A binder for the PI3K/PI4K catalytic domain-containing protein from Chloroflexota faced an awkward chemical problem at this site. The surface combined strands rich in glycine and serine, which offer little side chain to grip, with scattered hydrophobic groups and an acidic loop residue. A nanobody had to cover the greasy parts without stranding the polar ones. All structures and outcomes here were computed, so experiments might tell a different story.

Target sequence: MSVEQKSENVIDPPGLIAKQILESAEIISGGQLLLGSNSTFLVNLDADDGKIMRAIYKPKIGEKPLHDYPTQTLYRREYATYLMSRFLGWPNIPITVVREGPLGVGTLQSFINFDPNKNYFTLREKRLEELVVVALFDLVVNNGDRKGGHFLEDITGKIWSIDHGLTFHKDFKLRTVMFEYCGSSFPKELIDDIKNLAIQLESKDTQHKILADQISDVEIDALISRLLFIIENPEHPVLDPYIDVPWPLV

Starting nanobody: QVQLAESGGGLVQAGGSLRLSCAASGRISNFWVMGWFRQAPGKERDFVAGILWSDGKTYYADSVKGRFTITRDNYKNTLYLQMDSLKPEDTAVYYCKGARNFESLGEKGDVWGQGTLVTVSS

This is the structural model for those sequences.
Amino acid sequence: MSVEQKSENVIDPPGLIAKQILESAEIISGGQLLLGSNSTFLVNLDADDGKIMRAIYKPKIGEKPLHDYPTQTLYRREYATYLMSRFLGWPNIPITVVREGPLGVGTLQSFINFDPNKNYFTLREKRLEELVVVALFDLVVNNGDRKGGHFLEDITGKIWSIDHGLTFHKDFKLRTVMFEYCGSSFPKELIDDIKNLAIQLESKDTQHKILADQISDVEIDALISRLLFIIENPEHPVLDPYIDVPWPLV
Amino acid sequence: QVQLAESGGGLVQAGGSLRLSCAASGRISNFWVMGWFRQAPGKERDFVAGILWSDGKTYYADSVKGRFTITRDNYKNTLYLQMDSLKPEDTAVYYCKGARNFESLGEKGDVWGQGTLVTVSS
Repeated sequence: MSVEQKSENVIDPPGLIAKQILESAEIISGGQLLLGSNSTFLVNLDADDGKIMRAIYKPKIGEKPLHDYPTQTLYRREYATYLMSRFLGWPNIPITVVREGPLGVGTLQSFINFDPNKNYFTLREKRLEELVVVALFDLVVNNGDRKGGHFLEDITGKIWSIDHGLTFHKDFKLRTVMFEYCGSSFPKELIDDIKNLAIQLESKDTQHKILADQISDVEIDALISRLLFIIENPEHPVLDPYIDVPWPLV
Repeated sequence: QVQLAESGGGLVQAGGSLRLSCAASGRISNFWVMGWFRQAPGKERDFVAGILWSDGKTYYADSVKGRFTITRDNYKNTLYLQMDSLKPEDTAVYYCKGARNFESLGEKGDVWGQGTLVTVSS
């Protein structure tokens, strides 16, 4: 009830404006959300003229240590994954930046006003062909934690992919609930996008330099190897339902 | 508007202890998180420790874990930083910060103290 008192002052500005607010606006209030294993906060950003923009803040110091990832790197992996979606043009990932917040450096990501009754398991019933971009993207970024709750449907019906902290491991780590795609060929248009990205990363141009600020050279080399493998084998791998599944499923 | 004032800084030998205080001119329940930051000479301001209003959960930078303890006294509206096993690299100006909780858009943003200098000699 009280959480909704100021909804008319909350804005959802277009992309470039949202990015500018995320990068530089004052964090004027916030509260912790009880989501997942890492500390996550809903914050308000001062968008001028009495308006606020809501964002999700995940501080580096709020990350729970994981055995197979370097400590306190998940926020950089989250940001690198967002950058990959911009390079490829898919999937939809909320605008994400890295900056200082009230608990130090972390990611700040646009808040998506979503239907809490929707997740992968409800969305796949009618929108499976639309979700193929997420299935392929998880292979590209080597996503180790694709849960059913990592999909949001906003009020316009747009599907968003979220929670990409467990990404870019040098070794194969894919764990997903998206088993409907196993053995299926990926659309040619998506493979063409991957071909273009592979060329750009191998040239060590702008996109490579941007990623090198976030993840290691070994991880970028592994990424390029995955892209080349996908180009030559443009079908979703067959996965083991006892090993390659995240827990919990939602 | 609530104001924050730090005290307790000074010169201390390596291995020693100091306790910083941050007195608020109003209710610290107005902050959803309070914390300590520090700025060493020639460096950017860095997070040191934070405490949530809601449940008192604490967060620490890796460089201070096990040596520093953040606490609060809601009755006195005061935030504390107990600093033990001090090292020369802890030398910095220490700032208290309060991040406001959900309120009307007429509220101002974060509140900072003036800073208190801590010098750790080797």

Numbering ran sequentially along each chain, without an antibody scheme. At the start, the binder's W32 in CDR1 lay across target S29, G30, G31, F41, V43 and P102. Binder V33, F47, L52 and Y59 covered neighbouring ground, while CDR3 made a backbone hydrogen bond to target E26. Every swap was made in the binder, and each trial was compared with the parent, the best design up to then.

The first trial combined E103N and D110A in CDR3 and ranked worse. Position 103 had no stable contact with either side chain, and alanine at 110 kept the bond to target E26, as a backbone interaction allows. Binder W32 lost touch with target S29, which may have mattered, but neither swap could be blamed individually.

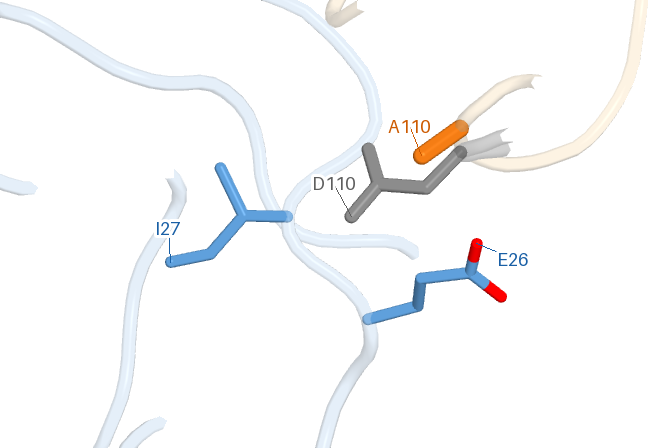
D110A beside target E26 and I27, with the old side chain gray, the new one orange and target residues blue. Throughout, dashed lines are the polar contacts of just the one model drawn; some don't hold up in repeat predictions, and the text doesn't count them.

G109Y, also in CDR3, was predicted to be harmful. The glycine had only grazed target E26 and I28, whereas tyrosine rested against E26. However, binder D110 lost its bond to E26, and W32 came away from target S29 and V43. The ring probably shifted the loop, gaining a local contact at the expense of established ones.

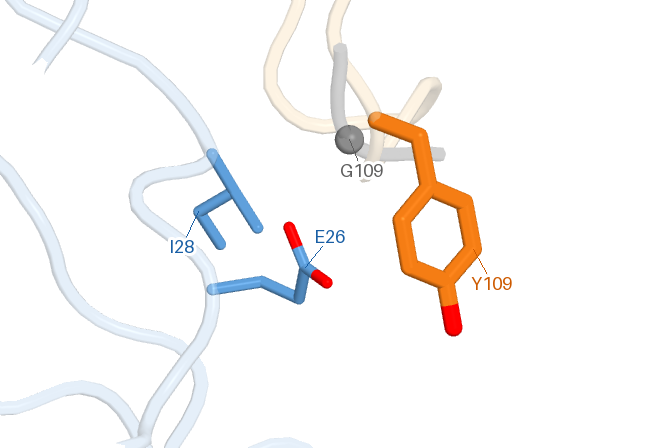
G109Y with target E26 and I28.

With Y59Q in CDR2 and R100L and D110W in CDR3, the modelled interface deteriorated sharply, and the nanobody could not be placed reliably. Y59 had hydrogen-bonded to target S39 while lying against I61, G62 and L103. Glutamine can form hydrogen bonds but lacks that broad ring. This was a plausible cause, although the other swaps also removed a charge near target I28 to G30 and added bulk beside E26.

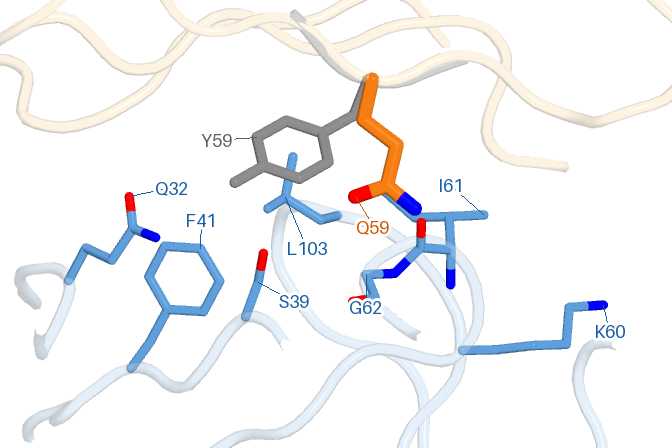
Y59Q, with the variant overlaid on the earlier pose, near target S39, I61, G62 and L103.

The CDR3 swaps N101A, F102I and D110Y together ranked far worse. Tyrosine at 110 touched target E26 and hydrogen-bonded to it. At 101 and 102, the new side chains still brushed target S29, but both lost a faint contact with G30. These small changes did not explain so large a decline.

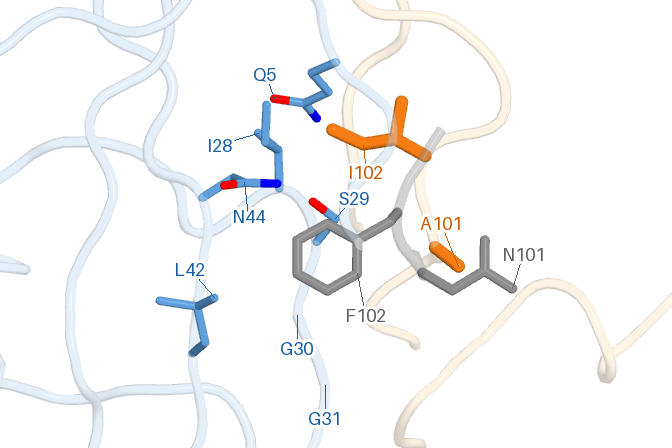
F102I and N101A near target S29, G30 and N44.

Pairing Y59L with K97G, at the base of CDR3, was predicted to be very harmful and left no dependable pose. Leucine kept the hydrophobic character of Y59 but had neither its ring nor a hydroxyl for target S39. Together with the glutamine variant, this suggested that the site suited a side chain offering both. Yet K97, which had only skimmed target G101 and P102, could have contributed, since glycine may loosen a loop's base.

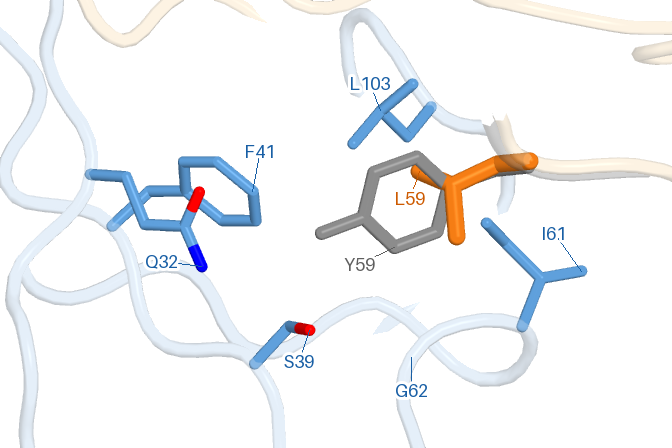
Y59L, with the variant overlaid on the earlier pose, near target S39, I61 and L103.

L52Y in CDR2 with S104P in CDR3 also ranked far below the parent, with the binder's position uncertain. L52 had sat against target F41, where a larger ring might not fit. S104 had no lasting contact, but proline restricts the backbone and could have reshaped CDR3.

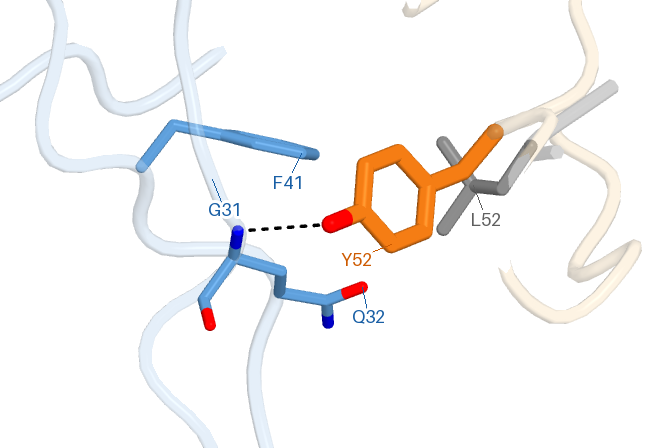
L52Y near target G31, Q32 and F41.

The next trial joined N30D in CDR1 with E103N, and the modelled interface improved. Neither position touched the target steadily before or after. Elsewhere, binder F102 settled against target G31 and formed a backbone hydrogen bond with G30, while binder S54 bonded to target Q32. Binder W32 lost target S29 and V43, and the bond from D110 to target E26 disappeared. The benefit was presumably indirect, through loop arrangement. E103N had also been part of a losing pair, so it was no general remedy. Both swaps were carried forward.

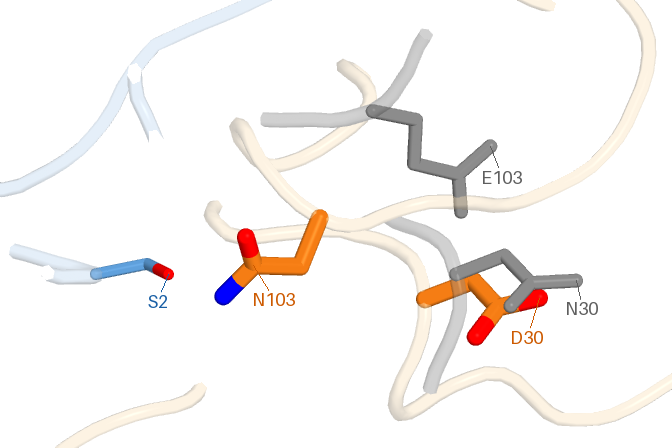
E103N and N30D, with target S2.

A99V, a lone swap in CDR3, ranked better and was kept. Alanine had touched target P102, and valine reached S29 as well. Binder W32 regained target S29 and V43, and binder V33 picked up target P102, although S54 lost its bond to target Q32. The two extra methyl groups appeared to fill space between the strand and the proline, helping their neighbours to seat.

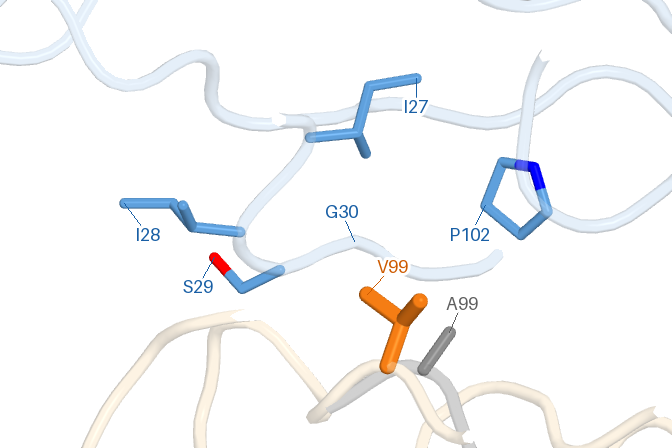
A99V among target I28, S29, G30 and P102.

When W32H and R100Y were introduced, the modelled interface deteriorated so badly that no trustworthy pose remained. Tryptophan's flat double ring suited the exposed backbone at target G30 and G31 and also reached F41, V43 and P102. Histidine, smaller and more polar, probably could not span that patch. Binder R100 had been bonded to target G30, backbone to backbone, and tyrosine may have disturbed that alignment.

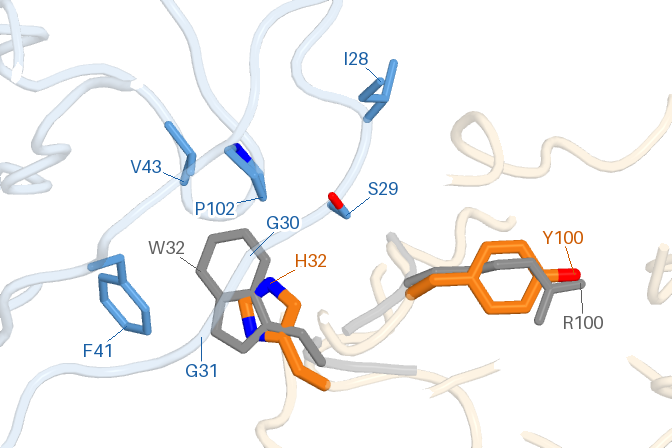
W32H and R100Y near target S29, G30, G31, F41, V43 and P102.

L52F with R100Q ranked far worse, again without a reliable placement. Both aromatic replacements for L52 had now accompanied large declines, consistent with limited room beside target F41. So had every replacement for R100, even though its bond to target G30 used the backbone. Neither position was changed alone, so both lessons remained tentative.

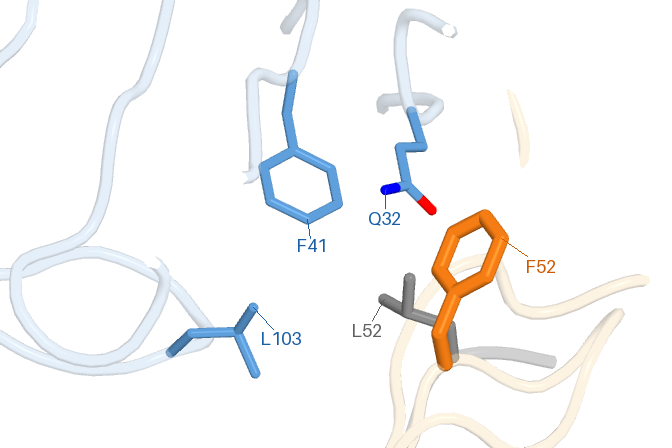
L52F near target Q32, F41 and L103.

The combination of V33F in CDR1 with F102N and D110N was predicted to do great harm, leaving the pose unresolved. V33 had fitted against target P102 and L103, which phenylalanine might crowd. Binder F102 had covered target G30, G31 and L42, a surface less suited to a small polar amide. D110 had regained its backbone bond to target E26, with the two negative charges close together. Asparagine would remove that repulsion, but any benefit was hidden.

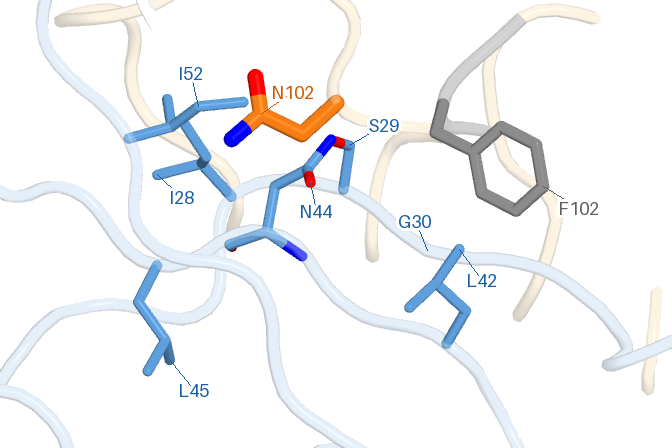
F102N, with the variant overlaid on the earlier pose, near target S29, G30, L42 and N44.

I28L in CDR1 with E107I and D110A in CDR3 was predicted to be helpful, and the variant became the parent. Binder positions 28 and 107 made no steady contact in either form. Alanine at 110 preserved the backbone bond to target E26 without the opposing carboxylate. Binder V99 gained target I28 and R100 gained S29, while F102 lost its backbone bond to G30. Relief of repulsion may have helped, but D110A had also been in the first, losing trial, so its value may have depended on context or the gain may have come from its companions.

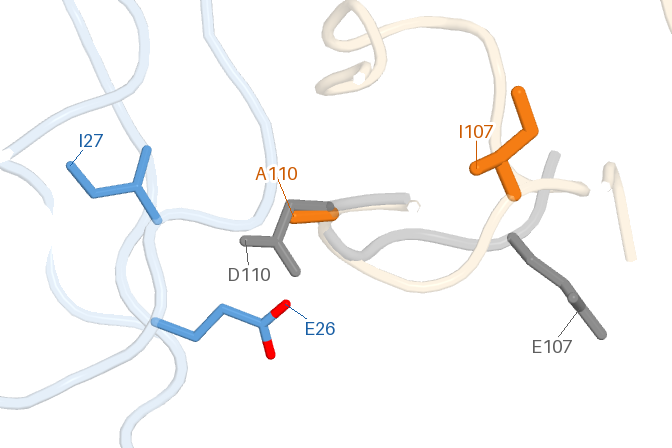
D110A and E107I, with target E26 and I27.

Shrinking two CDR3 side chains, with V99G and F102V, made the modelled interface deteriorate severely. Valine at 99 had touched target I28, S29 and P102, whereas glycine held none of them. Phenylalanine at 102 had covered target S29, G30, G31, L42 and N44, and valine retained only S29. Farther away, binder F47 lost target P102 and Y59 lost S39. Removing this much nonpolar surface apparently unsettled the wider interface.

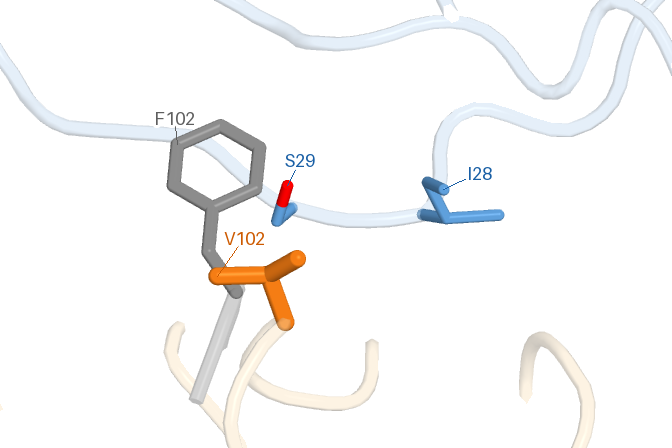
F102V near target I28 and S29, with the old binder overlaid on the new pose.

A trial of W32H, N101Q and F102Y ranked far worse and gave no credible pose. N101 had scarcely met target S29 and G30, but W32 and F102 had both covered that strand broadly. Tyrosine preserved the ring at 102 while adding a hydroxyl that might lack a partner. Because W32H had already accompanied a similar collapse, this trial could not show whether tyrosine itself was tolerated.

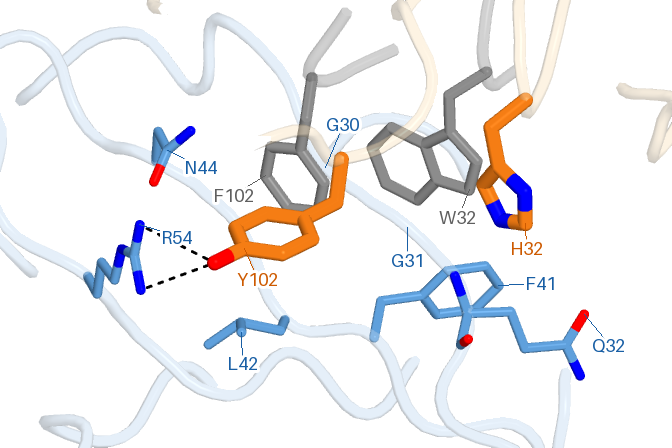
F102Y and W32H near target G30, G31, F41, L42 and N44.

The best design overall carried I28L, N30D, A99V, E103N, E107I and D110A. It ranked far better than the starting nanobody, and its interface was predicted with confidence.

Final nanobody: QVQLAESGGGLVQAGGSLRLSCAASGRLSDFWVMGWFRQAPGKERDFVAGILWSDGKTYYADSVKGRFTITRDNYKNTLYLQMDSLKPEDTAVYYCKGVRNFNSLGIKGAVWGQGTLVTVSS

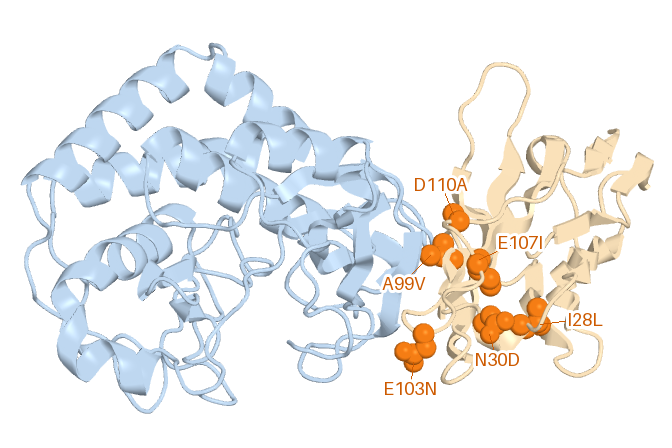
The whole final complex, with the target pale blue, the binder pale orange and side chains differing from the start as orange spheres.

For this target, the predictions favored broad aromatic side chains at binder W32 and F102, lying over the strand from target S29 to G31. They favored compact hydrophobic residues at binder V33 and V99 against target P102, with framework F37 and F47 alongside, and leucine at 52 against target F41. Valine at 99 was the only gain traced to a single swap. Binder Y59 supplied a ring for target I61 and L103 and a hydrogen bond to S39, which binder K57 also engaged. Backbone bonds tied binder R100 to target G30 and binder A110 to target E26, where a small neutral side chain sufficed.

The predictions argued against tyrosine at binder 109. Less certainly, because those swaps came in groups, they argued against replacing W32, Y59, R100 or F102, putting rings at 33, 52 or 110, or cutting 99 back to glycine.